The target was a dirigent protein from Pseudomonadota, possibly a single domain of it, with the sequence: MRTDLRWKISVALCGGLLACAGAHAQEKHVVAFDAPASGNKYTVMHILDVGDVPEHKLRLYELVRAYGGKDQTIEGVVLKEAVIRASSDLTDLNGLGRSYVEYRMESGDKIFARGYFLNHKLANTDRLKNLTELDITGGTGKFRGIHGVVRAETVNDGKAFNQNRTEFEYWFDR

The starting design was a 65-residue minibinder: MSDRPVTDEDLAALRRRIDAAEERARAAGSEFDLEKVAILREVVDSPLYGMPDFMPLIIRFLDFI

In silico complex, binder last:
Amino acid sequence: MRTDLRWKISVALCGGLLACAGAHAQEKHVVAFDAPASGNKYTVMHILDVGDVPEHKLRLYELVRAYGGKDQTIEGVVLKEAVIRASSDLTDLNGLGRSYVEYRMESGDKIFARGYFLNHKLANTDRLKNLTELDITGGTGKFRGIHGVVRAETVNDGKAFNQNRTEFEYWFDR
Amino acid sequence: MSDRPVTDEDLAALRRRIDAAEERARAAGSEFDLEKVAILREVVDSPLYGMPDFMPLIIRFLDFI
Repeated sequence: MRTDLRWKISVALCGGLLACAGAHAQEKHVVAFDAPASGNKYTVMHILDVGDVPEHKLRLYELVRAYGGKDQTIEGVVLKEAVIRASSDLTDLNGLGRSYVEYRMESGDKIFARGYFLNHKLANTDRLKNLTELDITGGTGKFRGIHGVVRAETVNDGKAFNQNRTEFEYWFDR
Repeated sequence: MSDRPVTDEDLAALRRRIDAAEERARAAGSEFDLEKVAILREVVDSPLYGMPDFMPLIIRFLDFI
């Protein structure tokens, strides 16, 4: 285990080097949230069959994902739900998509993100693994000046079952 | 918006990025990232994805590991 030396250097720098380097100007925060499989609703779903190979579909949809707990907070506010507006190009449920996500806090504050996702069908099941990577594009209220990324993973069936873990890695403008 | 064919060199470079990401995920003990790497490797090797269109997005997913 020789990889912990860089951590020791970070901890040791708090006193004498602040005048010389801005290496710690940005405080990075990491928080994660779970969404239960039953808290999801597709509110819009449009599907076009491409028609060139079996099960080749273009999807345009809106999904509302409820987060399950009042103790799941970011900057001291509860994450209530995500509204995901997306399009995808799937063959036999495998493929890529693009999404714009509005994260709604119980306070009414919001975080906006956009990016891409990959759907991959789990062998011998009707379940999908979704991998999502988003850039945070802005926020309101307590989240003004927010920057960062959102990483998410789901197991879903493209219908009502959608179990999710969402991780925010973020910082603020000074 | 892929305009050019993916070469064998491009695929070899992409597979090296996947191997490096796997090493990082193992070193970090991240089962989440290990599963992501496994899926991305299957995607790269699959004819279903049409690799020229998907390569930039695969690289983006790998950059978060």

The site lay mainly across the target's β-strands. Target Leu96, Tyr116, Leu118 and Leu131 offered a largely nonpolar surface, accompanied by polar Asn94 and His120 and by a charged group comprising Lys129, Glu133, Asp135, Arg151, Glu153 and Arg165. The binder faced it with helix 2, helix 3 and the loop between them. All structures and binding outcomes here were computed predictions, not measurements. Each variant was made from, and compared with, the best design so far, called the parent sequence.

The first variant combined Glu42Tyr in helix 2 with Tyr49Val in the loop. Both original residues hydrogen-bonded to target His120, and Tyr49 also bonded to target Asn94 and lay against Gly95 and Leu118. The pair was predicted to be harmful and was dropped. The variant could not be placed reliably on the target. Valine lacks tyrosine's reach and hydroxyl, a plausible cost, although either edit could have been responsible.

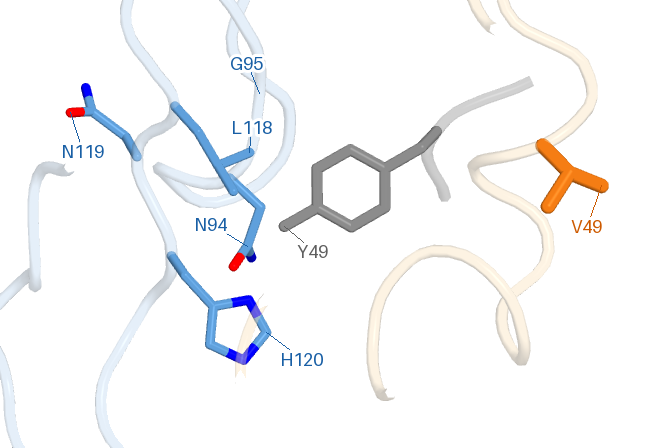
Tyr49Val laid onto the parent's pose near target Asn94, Gly95, Leu118 and His120, with the old side chain gray, the new one orange and target residues blue. Only one of the repeated predictions is pictured each time, with dashes for its possible hydrogen bonds; the text follows the consensus of the predictions, so the two can differ.

Glu42Ser, made alone, shortened the side chain that bonded to target His120. It was predicted to be tolerated, and the parent sequence stayed as it was. No dependable pose showed what serine did, but the result suggested that the glutamate's hydrogen bond was dispensable.

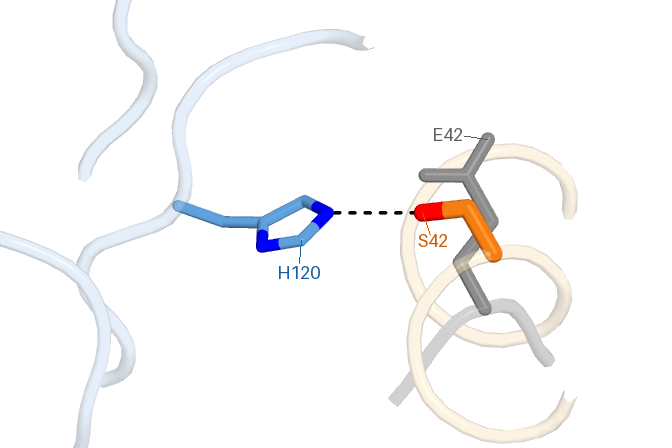
Glu42Ser beside target His120.

Ile39Val trimmed a helix 2 residue resting on target His120, Lys129 and Leu131, while Tyr49Ile replaced the loop's hydrogen-bonding ring. Predicted binding was essentially unchanged, and neither edit was kept. In a shifted pose, Val39 held the same partners and Ile49 had no stable contact. Binder Leu48 reached target Gly95, while binder Phe54 left target Leu96. The rearrangement may have compensated for the missing tyrosine.

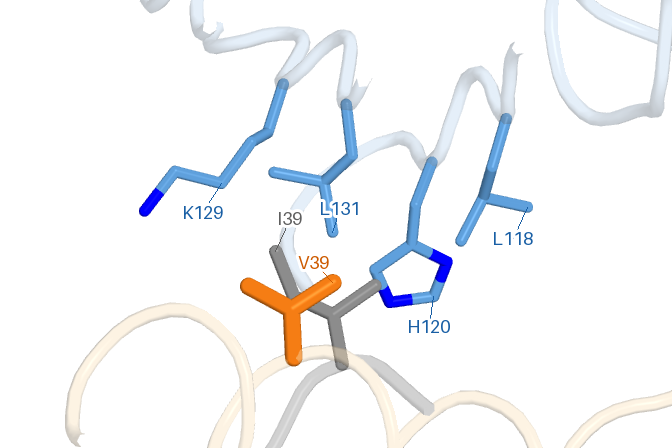
Ile39Val among target Leu118, His120, Lys129 and Leu131.

Glu35Leu was paired with Phe54Gly. Glu35, in helix 2, formed a salt bridge with target Lys129 but also sat near the like-charged Glu153; Phe54, in helix 3, covered target Leu96. This variant was less likely to bind, by the model, and was set aside. Its pose was uncertain. The missing salt bridge could have mattered, as could glycine's tendency to destabilize a helix.

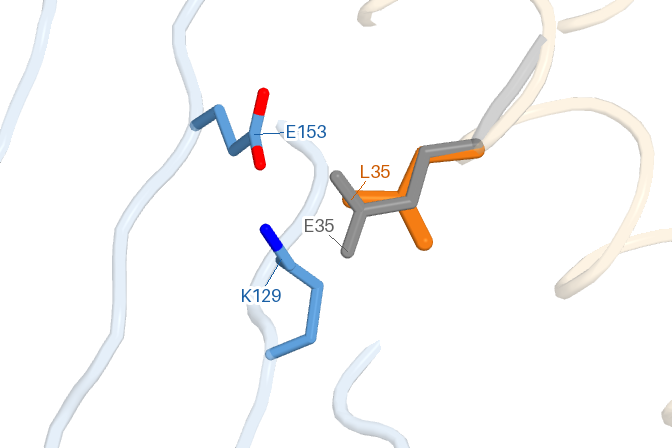
Glu35Leu laid onto the parent's pose, with target Lys129 and Glu153.

Lys36Trp changed a helix 2 residue that touched target Leu131 and paired with Glu133, close to the positive Arg151. The edit was predicted to be advantageous and entered the parent sequence. The pose shifted, and the indole lay against target Leu131, Thr132 and Arg151. Binder Asp33 gained salt bridges to target Arg6 and Arg151, and binder Phe32 reached target Arg165. A broad, neutral ring probably suited the neighboring arginine better than a positive charge had in this setting.

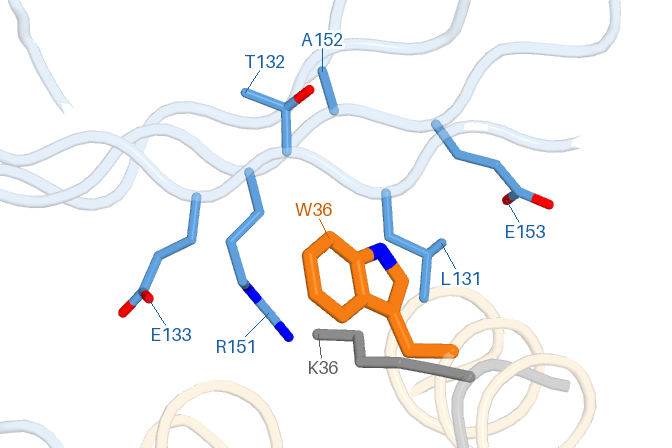
Lys36Trp with target Leu131, Thr132, Glu133 and Arg151.

The next variant carried Phe32Ala and Tyr49Phe. Phe32, in helix 2, now lay against target Arg151, Arg165 and Glu167, while Tyr49 hydrogen-bonded to target Asn94, His120 and the backbone of Asn119. Predicted binding was greatly reduced, and the variant was discarded. No trustworthy pose emerged. Losing a ring at one position and a hydroxyl at the other may have loosened separate parts of the interface at once.

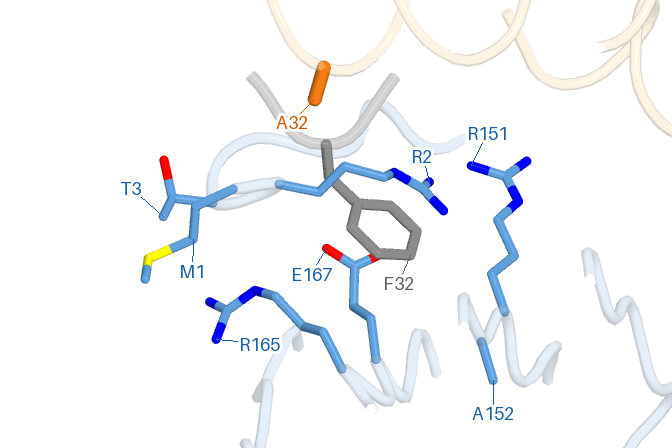
Phe32Ala near target Arg151, Arg165 and Glu167.

Trp36Gln and Ile39Arg put polar side chains at neighboring positions on helix 2. Both old residues touched target Leu131, and Ile39 also met target Lys129. The combination was predicted to be severely damaging and went no further. Without a reliable pose, the explanation remained an inference: target Leu131 may have lost its nonpolar cover, and the new arginine may have been repelled by Lys129.

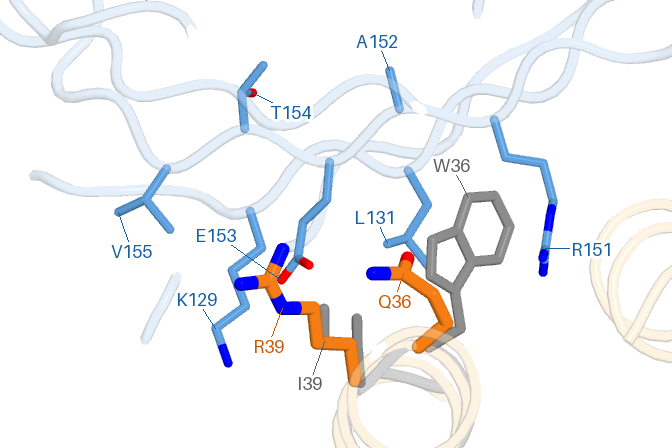
Trp36Gln and Ile39Arg laid onto the parent's pose, near target Lys129, Leu131, Arg151 and Glu153.

Phe54Ala and Phe64Ala removed two rings from helix 3. Phe54 had rested on target Gly95 and Leu96, and Phe64 on target Arg2, Glu133 and Val149. Predicted binding improved, and both edits were carried forward. Ala54 only grazed target Leu96 and Ala64 retained target Arg2, while binder Tyr49 gained contact with target Gly95 and Leu96. Alanine favors helices and may have let the loop settle closer, but neither edit could be credited separately.

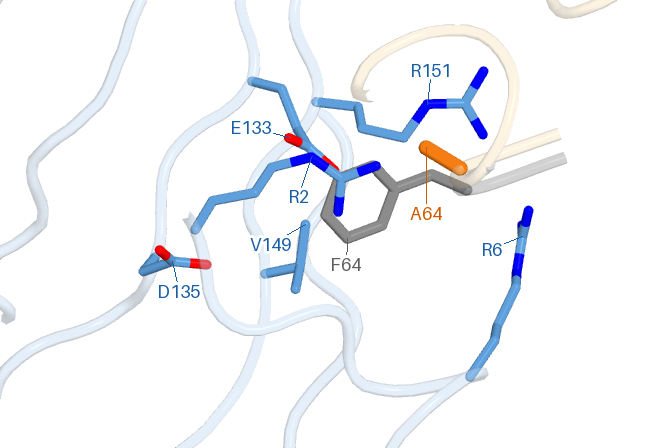
Phe64Ala with target Arg2, Arg6, Glu133 and Val149.

At the binder's C-terminus, Ala64Glu was combined with Ile65Tyr. Ala64 touched target Arg2, and Ile65 lightly brushed target Arg6 and Arg151. The variant was far less likely to bind, by the model, and was not retained. Its placement was unresolved. A carboxylate near target Glu133 may have been unfavorable, or the terminal tyrosine may have been hard to accommodate.

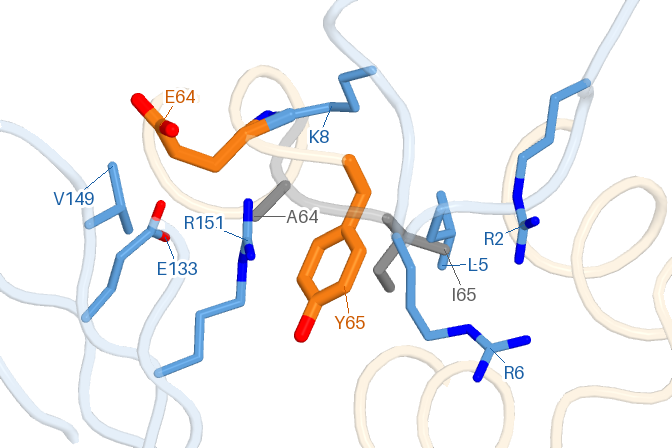
Ala64Glu and Ile65Tyr near target Arg2, Arg6, Glu133 and Arg151.

Leu57Phe enlarged a helix 3 residue that leaned on target Tyr116. The edit was predicted to be harmful, so leucine stayed. The ring reached target Leu96 as well as Tyr116, but binder Tyr49 lost target Leu96, and binder Phe61 lost target Leu131. The larger side chain apparently gained its contact at the expense of others.

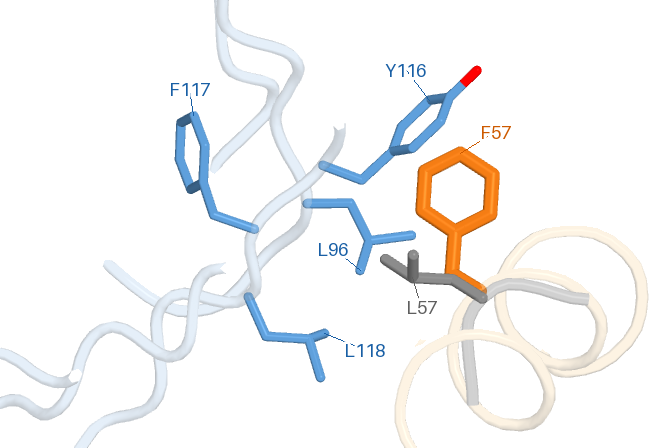
Leu57Phe beside target Leu96, Tyr116, Phe117 and Leu118.

Leu48Ile and Ile65Met exchanged nonpolar residues for others of similar size. Leu48, in the loop, lay against target Asn94, and Ile65 skimmed target Arg6 and Arg151. Predicted binding was reduced, and the parent sequence stood. Ile48 still met Asn94, while Met65 found no lasting partner. These small differences in contact did not clearly explain the result.

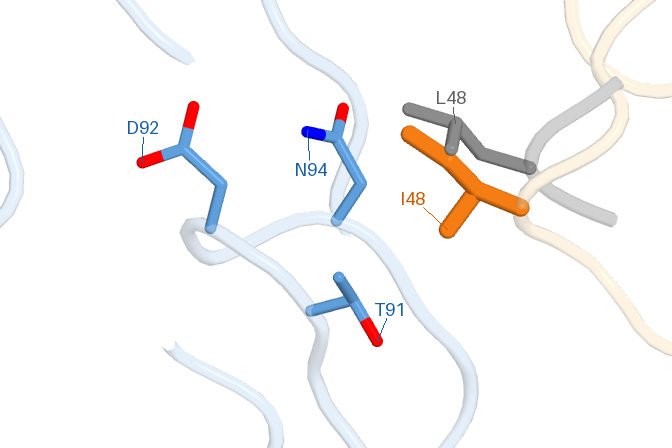
Leu48Ile with target Thr91, Asp92 and Asn94.

Trp36Lys and Ala64Tyr came next, replacing the indole on target Leu131, Thr132 and Arg151 and the methyl group on target Arg2. Together they were predicted to be harmless, though they were not adopted. The binder moved, and Lys36 touched target Leu131 and paired with Glu153, whereas its partner in the starting design had been Glu133. Tyr64 lay against target Arg151. These contacts may have made up for those of the tryptophan.

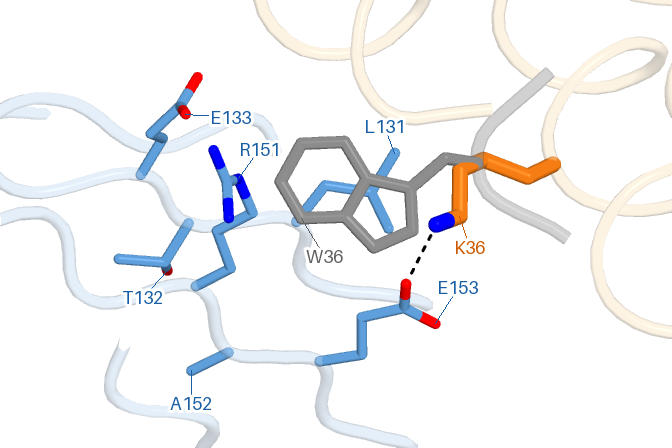
Trp36Lys among target Leu131, Glu133, Arg151 and Glu153.

Phe32Arg and Asp53Gln made the binder less negative. Phe32 had rested on target Arg151, and Asp53, in helix 3, had scarcely reached target Leu96. The pair was predicted to be helpful, and this variant became the parent sequence. In a shifted pose, Arg32 formed a salt bridge with target Glu153, and Gln53 lay on target Leu96 and Tyr116. Binder Asp33 and Trp36 both left target Arg151. Either the new charge pair or a neutral amide beside the nonpolar surface could have supplied the gain.

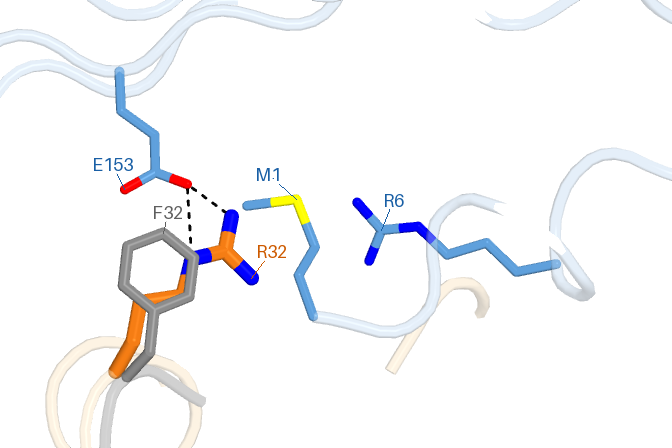
Phe32Arg, with the earlier binder laid onto the new pose, near target Met1, Arg6 and Glu153.

Trp36Lys was then combined with Phe61Ile. Trp36 now spanned target Lys129, Asn130 and Leu131 and hydrogen-bonded to Glu153, while Phe61, in helix 3, touched target Leu131. This variant was more likely to bind, by the model, and both edits were kept. Lys36 retained target Leu131 and formed a salt bridge with Glu153, Ile61 met target Leu131 and Glu133, and binder Arg32 settled against target Glu153 and Arg165. The preference at position 36 seemed to depend on pose and neighbors, although Phe61Ile could also have accounted for the improvement.

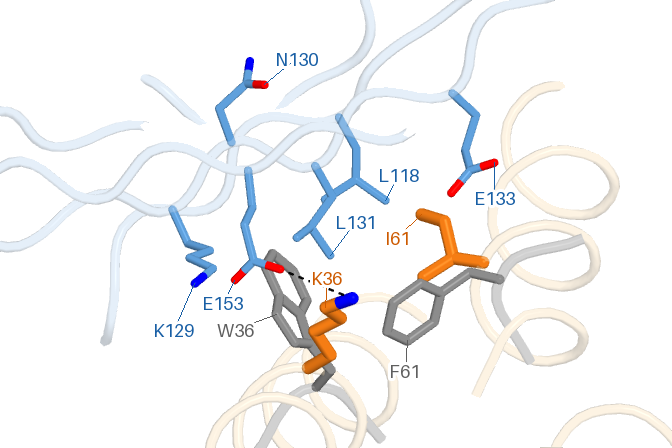
Trp36Lys and Phe61Ile with target Lys129, Leu131, Glu133 and Glu153.

Arg32Ala removed the side chain that paired with target Glu153 while lying against the like-charged Arg165. Predicted binding was about the same, and arginine remained in the parent sequence. Ala32 made no persistent contact. The arginine's attraction to one neighbor may have been roughly canceled by repulsion from the other.

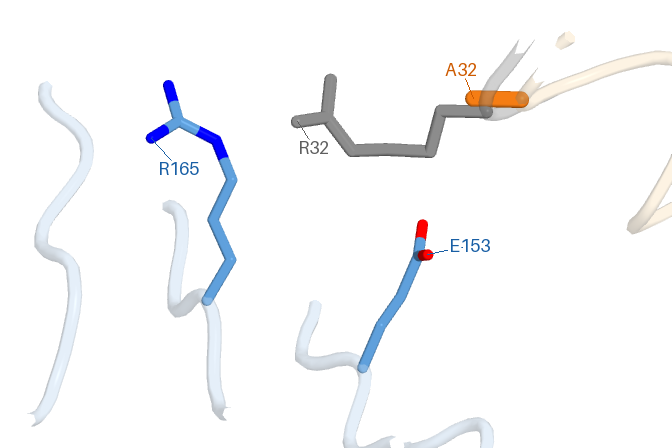
Arg32Ala beside target Glu153 and Arg165.

Arg32Glu reversed the charge facing target Glu153, and the accompanying Val43Ser changed a helix 2 residue resting on target His120. The pair was predicted to be strongly damaging and was rejected. Glu32 sat near the negative Glu153, and Ser43 made only glancing contact with target Leu118. Since alanine had been tolerated at position 32, loss of the salt bridge alone was an unlikely cause. Charge repulsion, poorer nonpolar packing at position 43, or both fitted better.

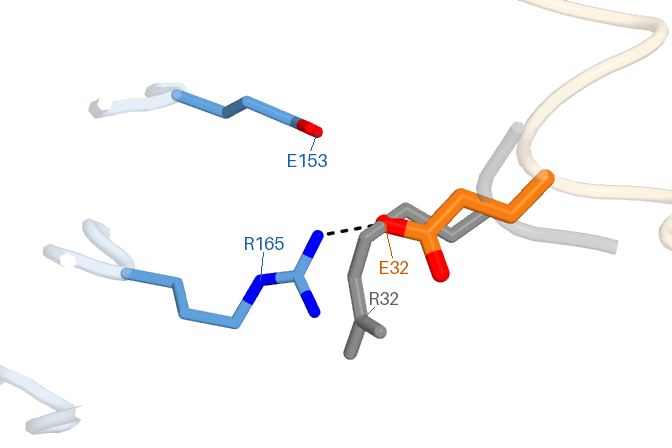
Arg32Glu beside target Glu153 and Arg165.

Val43Leu enlarged the same residue on target His120, while Tyr49Leu replaced a ring that lay across target Asn94, Gly95 and Leu96 and bonded to Asn94, Asn119 and His120. Predicted binding was reduced, leaving the parent sequence in place. Leu43 touched target Leu118 and His120, but Leu49 had no consistent partner, and binder Leu48 lost target Thr91 and Asn94. The salt bridge from binder Arg32 also disappeared. Disengagement of the loop probably outweighed any added packing.

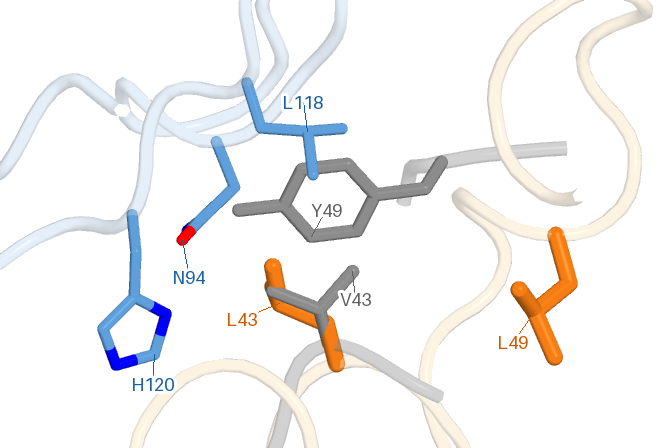
Tyr49Leu and Val43Leu, with the earlier binder laid onto the new pose, near target Asn94, Leu118 and His120.

Glu42Asn and Tyr49Glu altered the binder residues that hydrogen-bonded to target His120. The edits were predicted to be harmful and were not kept. Asn42 hardly reached His120, and Glu49 lost the tyrosine's contacts and lay near the like-charged target Asp52. Because serine had been tolerated at position 42 in an earlier parent sequence, the loop edit was the likelier cause, though it was not tested alone.

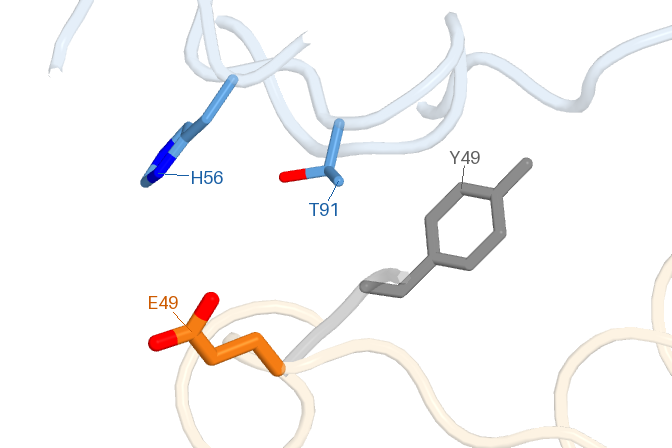
Tyr49Glu with target His56 and Thr91.

The best design overall was therefore the variant produced by Trp36Lys with Phe61Ile: MSDRPVTDEDLAALRRRIDAAEERARAAGSERDLEKVAILREVVDSPLYGMPQAMPLIIRILDAI

It differed from the start by Phe32Arg, Asp53Gln, Phe54Ala, Phe61Ile and Phe64Ala, position 36 having returned to lysine. Its predicted binding was greatly improved over the start, and its interface was modeled with confidence.

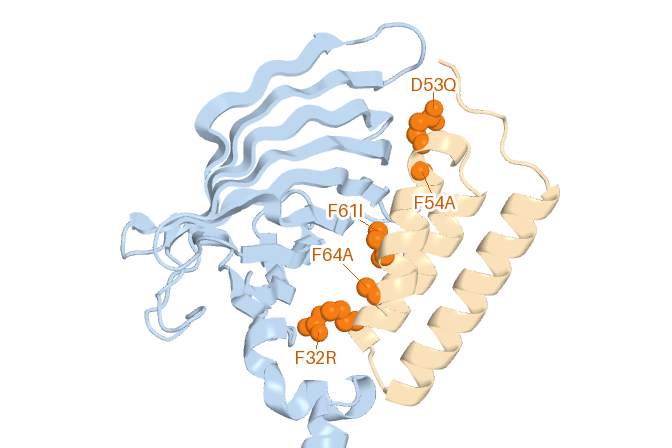
The whole final complex, with the target pale blue, the binder pale orange and side chains that differ from the start as orange spheres.

Taken together, the predictions favored moderately sized aliphatic side chains over the target's strands. Binder Ile39 and Val43 lay on target His120, binder Leu40 and Ile61 on target Leu131, and binder Leu57 on target Tyr116, Phe117 and Leu118. Extra bulk on helix 3 offered no evident advantage: leucine outranked phenylalanine at position 57, and alanines at 54 and 64 jointly outranked phenylalanines. In the loop, the predictions favored Leu48 and Tyr49, whose ring and hydroxyl served the target surface around Asn94 and His120. Variants lacking that tyrosine all carried a second edit, and all ranked lower except the repositioned one with Ile39Val and Tyr49Ile.

Around this packing, the favored design matched charges, with binder Glu35 facing target Lys129, binder Lys36 facing target Glu153, and binder Arg60, which was never varied, facing target Glu133 and Asp135. Position 36 accepted lysine or tryptophan according to context, position 32 accepted arginine or alanine, and position 53 carried a neutral glutamine. On the less certain evidence of paired edits, the predictions argued against acidic residues at binder positions 32, 49 and 64, charged or polar replacements at 39 and 43, and glycine at 54.